# Heavy- and light-chain mutations in an antibody against cytochrome c from Ottowia sp.

Target, cytochrome c from Ottowia sp.: MSARRIRVAHGALWLAAATACAGALAQEPDFAAPGKKLFVEGVPGQVNCALCHVLEHAGSQGPVGPNLNELGPDEERVRKAVRNGIGPMPAFSWLSDDQVTLLARYVAWASKPR

Starting antibody Fv, heavy and light chains each numbered straight along the sequence: VH: DVQLQESGPSLVKPSQTLSLTCSVTGDSIEKKVWSWIRKFPGNRLEYMGFVMINDYTGYNPSLKSRISITRDTSKNQYYLDLNSVTTEDTATYYCANPKLAYWGQGTLVTVSA VL: DIVLTQSPATLSVTPGNSVSLSCRASQSVYSSVHWYQQKSHESPRLLIKYASKLESGIPSRFSGSGSGTDFTLSINSVETEDFGMYFCQQSHEQPHTFGGGTKLEIK

Every structure and every binding effect described here is a computational prediction, not a measurement.

## Light Y30F and light Y50F

The first round took the hydroxyl off two light-chain tyrosines, Y30 in CDR-L1 and Y50 in CDR-L2. The pair was expected to reduce affinity sharply, so the starting antibody remained the working design. Light Y30 had rested against the target's E70, while light Y50 only grazed V54, Q61, G62 and P63. With both changed, the modelling gave no placement of the antibody reliable enough to read new contacts from. One plausible reason is that phenylalanine is a less suitable neighbor than tyrosine for a charged residue like E70, but the round can't say which of the two mutations did the damage.

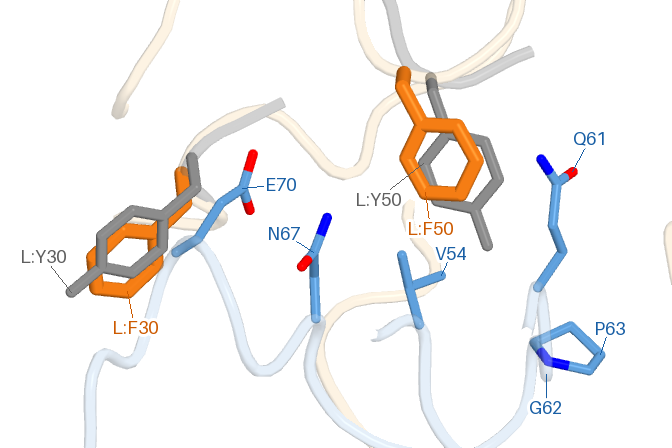
Close-up of light Y30F and Y50F near target residues V54, Q61, G62, P63, N67 and E70, with old side chains in gray, new ones in orange and the target in blue. Only one of the repeated predictions is pictured each time, with dashes for its possible hydrogen bonds; the text follows the consensus of the predictions, so the two can differ.

## Heavy Y56F and light S31A

This round removed a hydroxyl from each chain: heavy Y56 in CDR-H2 became phenylalanine, and light S31 in CDR-L1 became alanine. Affinity was again expected to fall a long way, and the mutations were dropped. Heavy Y56 had covered the target's V47, P90 and W94. Light S31 had hydrogen-bonded to the target's E70 twice over, through its backbone and through its side chain. No trustworthy bound model came out, so the new contacts are unknown. Alanine has no side-chain group that could hydrogen-bond to E70, which probably hurt, though the Y56F change can't be cleared of blame.

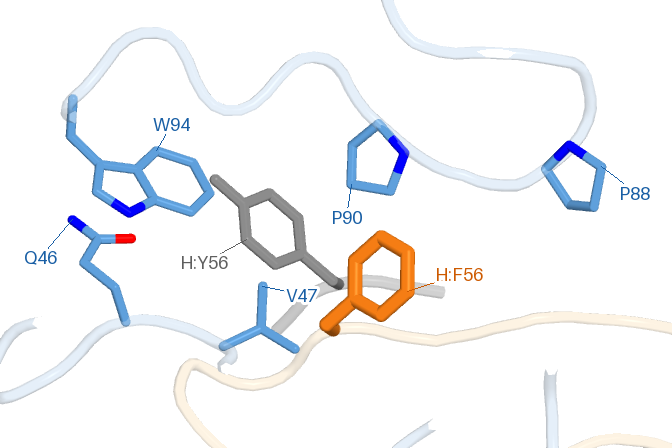
Close-up of heavy Y56F with target residues Q46, V47, P88, P90 and W94.

## Heavy P98G and heavy K99H

Two neighbors in CDR-H3 changed together, P98 to glycine and K99 to histidine. The pair was expected to enhance affinity, and it became the working design. Position 98 only skimmed the target's P63 before and after. Position 99 changed more: the lysine had hydrogen-bonded to the target's Q61, whereas the histidine side chain bonded to the backbone of Q61 and also lay against P63. A flat ring that can both hydrogen-bond and cover a proline probably suits this spot. Elsewhere, heavy M52 picked up the target's L51, while heavy V33 and light Q94 lost their packing against V64, so the gain wasn't free. Glycine's share is unknown.

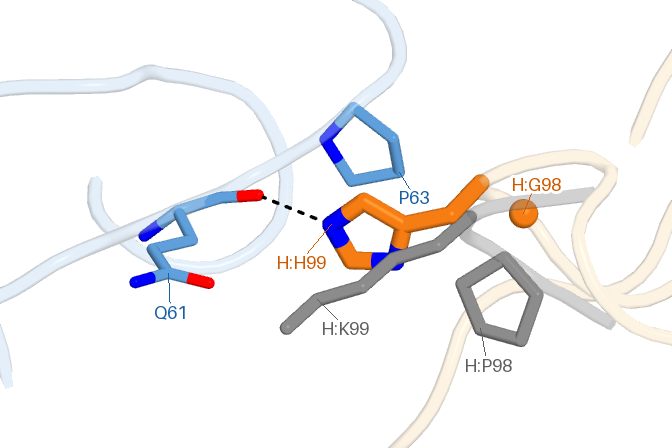
Close-up of heavy P98G and K99H with target residues Q61 and P63.

## Heavy Y56I and heavy H99R

Here heavy Y56 became isoleucine, and the new H99 became arginine. The combination was expected to reduce affinity, so the working design kept its tyrosine and histidine. In that design, Y56 touched the target's V47 and P90, and its side chain hydrogen-bonded to the backbone of P88. Isoleucine held on to V47 and P90 but had no polar group for the bond. Arginine still lay against P63 but lost the hydrogen bond to the Q61 backbone. Lost hydrogen bonds are the likely reason, but with two gone at once, neither mutation can be singled out.

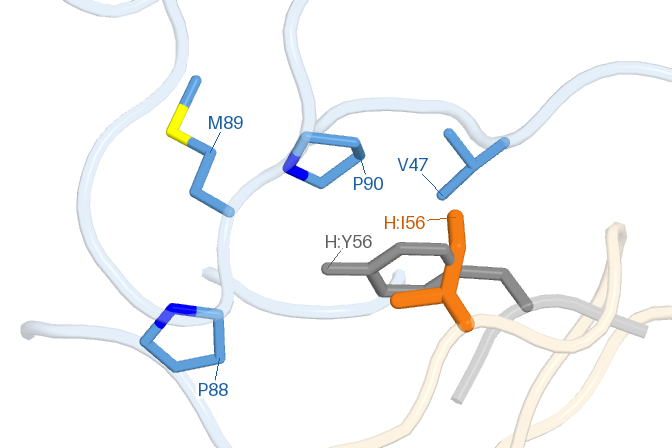
Close-up of heavy Y56I with target residues V47, P88, M89 and P90.

## Heavy F50L and light H96Y

Heavy F50, in CDR-H2, became leucine, and light H96, in CDR-L3, became tyrosine. Together they were expected to reduce affinity severely, and neither was kept. Both original residues met on the target's V64: heavy F50 packed against it, and light H96 did the same while its side chain hydrogen-bonded to the V64 backbone. The altered antibody had no dependable modelled placement, so there is nothing to compare after the change. Leucine gives up the aromatic ring and tyrosine is bulkier than histidine. Either could have upset the contact with V64.

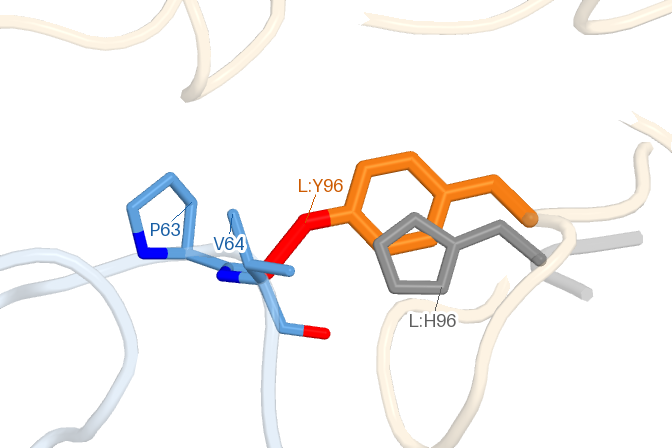
Close-up of light H96Y with target residues P63 and V64.

## Heavy F50W and light H92W

This round put a tryptophan into each chain, at heavy position 50 in CDR-H2 and light position 92 in CDR-L3. It was expected to enhance affinity, and both tryptophans were carried forward. Heavy F50 had covered only the target's V64; W50 covered V64 and P88. Light H92 had just brushed G65 and P66, while W92 lay against P66, E70 and L71. Large aromatic side chains probably suit these surfaces because they cover more of the target's valine, proline and leucine. Heavy V33 also gained contact with L51, and the side chain of heavy N54 gained a hydrogen bond to the backbone of G45. The two tryptophans were not tested apart.

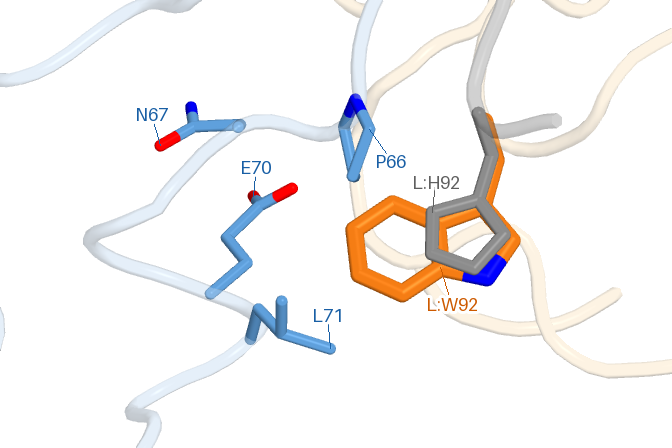
Close-up of light H92W with target residues P66, N67, E70 and L71.

## Heavy W50F and heavy Y56R

Heavy W50 went back to phenylalanine, and heavy Y56, also in CDR-H2, became arginine. A large loss of affinity was expected, and the working design stayed as it was. F50 kept the target's V64 but lost P88. R56 kept P90 but lost V47 and W94. Light H96 also came away from V64. The smaller ring and the charged chain both covered less of an apolar surface, which probably explains the drop, although their shares can't be separated.

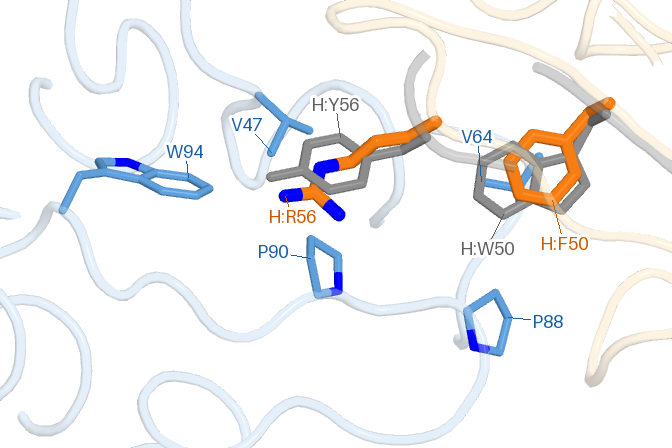
Close-up of heavy W50F and Y56R with target residues V47, V64, P88, P90 and W94.

## Light S31D and light Q94P

In the light chain, S31 of CDR-L1 became aspartate and Q94 of CDR-L3 became proline. The expected result was a steep reduction in affinity, so both were discarded. S31 had made its backbone and side-chain hydrogen bonds to the target's E70; D31 instead set a negative charge close to that negatively charged residue. Q94 had used its side chain to hydrogen-bond to the backbone of V64, and P94 swapped that for packing against P88. Repulsion between like charges is the likeliest cause, but the proline may have contributed.

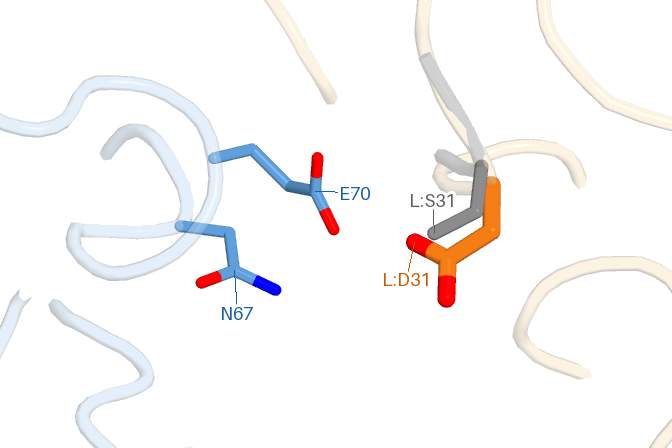
Close-up of light S31D with target residues N67 and E70.

## Heavy V33F and heavy Y56R

Heavy V33, in CDR-H1, became phenylalanine, and heavy Y56 was again changed to arginine. Affinity was expected to drop heavily, and the working design was unchanged. Before the change, V33 sat against the target's L51, and Y56 covered V47, P90 and W94. Afterwards the model of the complex was too uncertain to show where either new side chain went. Arginine's charge is a poor match for the apolar patch under position 56, which may be part of the answer. Whether V33F is harmful by itself remains open.

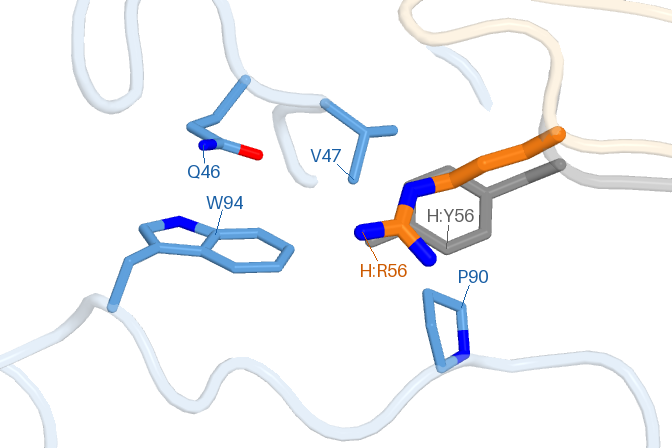
Close-up of heavy Y56R with target residues Q46, V47, P90 and W94.

## Light W92F and light H96W

Two aromatic positions in CDR-L3 were altered: W92 to phenylalanine and H96 to tryptophan. This was expected to reduce affinity by a wide margin, so W92 and H96 stayed. F92 merely skimmed the target's P66 and E70 and lost L71, where W92 had covered all three. W96 kept V64 and added P63, so on contacts alone it looks like an improvement. The smaller ring at 92 is one probable cause. The contacts don't show whether the bulk at 96 also did harm.

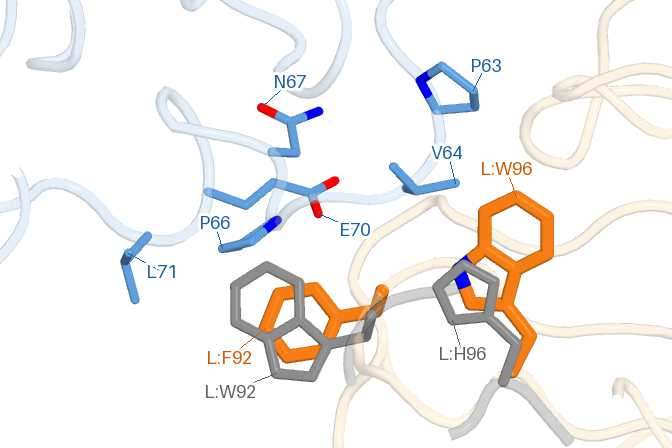
Close-up of light W92F and H96W with target residues P63, V64, P66, N67, E70 and L71.

## Heavy I53V and light S31N

Heavy I53, in CDR-H2, was trimmed to valine, and light S31 became asparagine. The pair was expected to reduce affinity, and it was not adopted. V53 kept the target's V47 and even reached L51, so its own contacts don't account for the result, though the neighboring heavy M52 lost V47. On the light chain, N31 still touched E70, but both of serine's hydrogen bonds to it were gone. That loss is the more likely reason, without being proven.

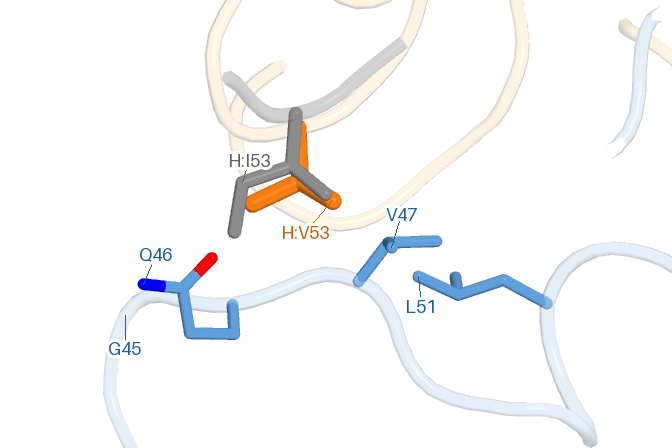
Close-up of heavy I53V with target residues G45, Q46, V47 and L51.

## Heavy I53N and light Y30L

Heavy I53 was changed to asparagine this time, and light Y30 to leucine. Affinity was expected to suffer badly, and the working design held. N53 moved from the target's V47 to L51, and heavy V33 lost its own contact with L51. L30 still lay against E70, as the tyrosine had. A polar side chain among apolar neighbors is a reasonable suspect, as is the loss of tyrosine's ring and hydroxyl beside E70. The contacts alone don't explain so large a drop.

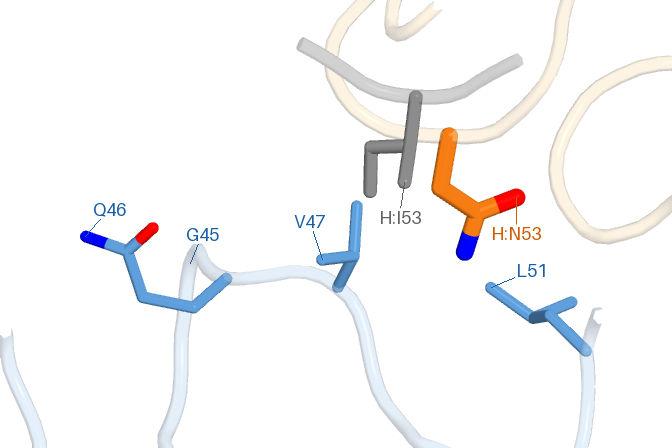
Close-up of heavy I53N with target residues G45, Q46, V47 and L51.

## Heavy I53M and light S32N

Heavy I53 became methionine, and light S32, next to S31 in CDR-L1, became asparagine. The pair was expected to enhance affinity and was taken into the working design. I53 had touched only the target's V47, whereas M53 spread over G45, Q46 and L51. Light S32 had just grazed E70, and N32 hydrogen-bonded to it. A longer apolar chain on one side and a neutral polar partner for an acid on the other make sense together, though their shares are unknown. Some nearby contacts were traded: heavy V33 left L51 for P63 and V64, and heavy N54 exchanged its bond to Q46 for one to the backbone of V47.

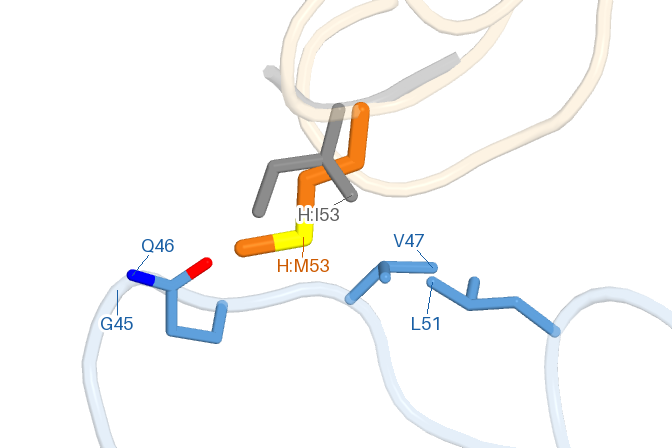
Close-up of heavy I53M with target residues G45, Q46, V47 and L51.

## Heavy G58D and light Q94L

Heavy G58, at the far end of CDR-H2, became aspartate, and light Q94 became leucine. Affinity was expected to stay about the same, so the working design was left alone. D58 settled against the target's P88, which the glycine had only brushed. L94 also packed on P88 but gave up the side-chain hydrogen bond to the V64 backbone, and heavy W50 lost its contact with P88. The new contacts with P88 probably offset the lost ones.

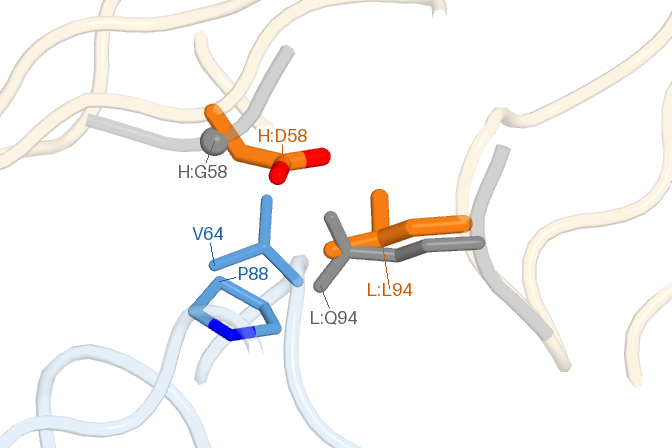
Close-up of heavy G58D and light Q94L with target residues V64 and P88.

## Heavy M53P and heavy H99N

Heavy M53 became proline, and heavy H99 became asparagine. This was expected to reduce affinity, and both original residues stayed. P53 kept the target's L51 but lost G45 and Q46. N99 lost the hydrogen bond to the Q61 backbone and hardly met P63. Both replacements are smaller and reached less of the target, which is the probable reason, with the blame undivided.

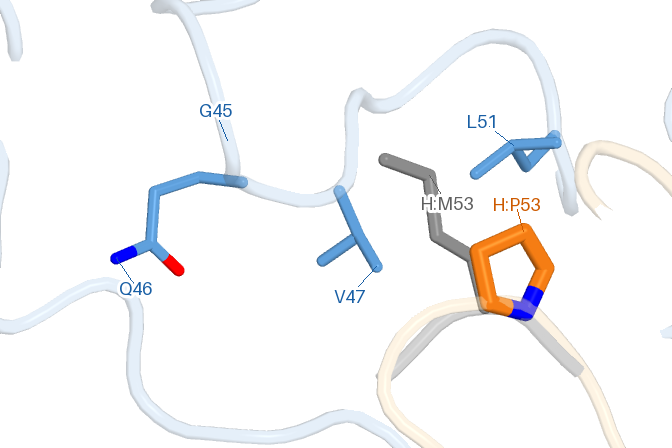
Close-up of heavy M53P with target residues G45, Q46, V47 and L51.

## Heavy Y56I and heavy T57K

Isoleucine returned at heavy position 56, this time beside T57K, also in CDR-H2. Affinity was expected to be essentially unchanged, and the mutations were not carried forward. I56 covered the target's V47 and P90 just as Y56 had, and position 57 only skimmed P88 with either residue. An apolar side chain of fair size seems to be enough for this patch.

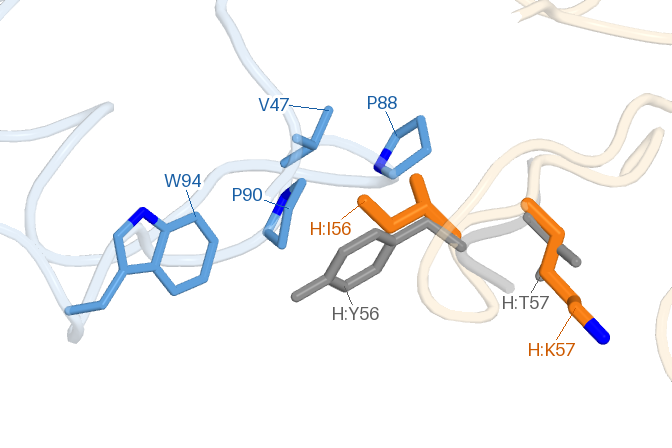
Close-up of heavy Y56I and T57K with target residues V47, P88, P90 and W94.

## The best design

The best design was the one reached with heavy I53M and light S32N. It differs from the start by heavy F50W, I53M, P98G and K99H, and light S32N and H92W, and is expected to enhance affinity greatly over the starting antibody.

Final antibody Fv, heavy and light chains: VH: DVQLQESGPSLVKPSQTLSLTCSVTGDSIEKKVWSWIRKFPGNRLEYMGWVMMNDYTGYNPSLKSRISITRDTSKNQYYLDLNSVTTEDTATYYCANGHLAYWGQGTLVTVSA VL: DIVLTQSPATLSVTPGNSVSLSCRASQSVYSNVHWYQQKSHESPRLLIKYASKLESGIPSRFSGSGSGTDFTLSINSVETEDFGMYFCQQSWEQPHTFGGGTKLEIK

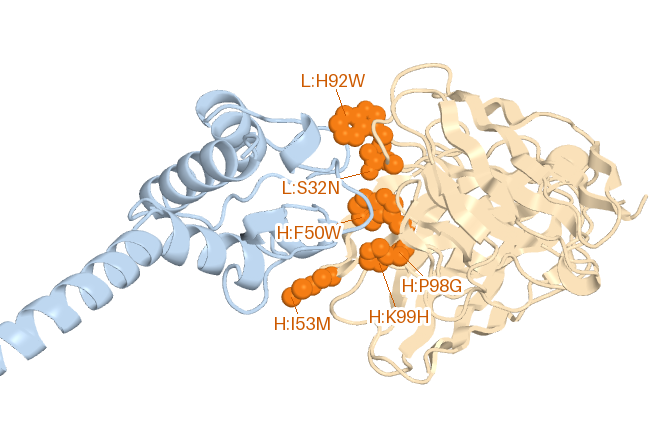
The whole final complex, with the target in pale blue, the antibody in pale orange and the side chains that differ from the start as orange spheres.

## What this target wants from a binder

The predictions favor broad apolar and aromatic cover on the heavy chain. Position 50 sits over the target's V64 and P88, and tryptophan did best there; rounds with leucine or phenylalanine in its place fared much worse, always alongside another mutation. Position 53 favors a long, flexible apolar side chain such as methionine, which reaches G45, Q46 and L51. Valine, asparagine and proline all appeared in losing pairs. Position 56 needs to cover V47 and P90. Tyrosine and isoleucine both seem workable, while arginine was in two heavy losses. Position 99 favors histidine, which bonds to the Q61 backbone and covers P63; arginine and asparagine both lost that bond, in rounds that came out worse.

On the light chain, E70 is the center of attention. It favors neutral polar partners: serine at 31 and asparagine at 32, with tyrosine at 30. An acid at 31 is best avoided. Position 92 favors tryptophan, lying across P66, E70 and L71. Histidine at 96 is the safest choice against V64, since rounds with tyrosine or tryptophan there did badly. Position 94 is less clear: the glutamine bonds to the V64 backbone, yet a pair containing leucine held even.

Most mutations were tested in pairs, so these are leanings rather than proofs. Testing the mutations singly would be the natural way to settle them.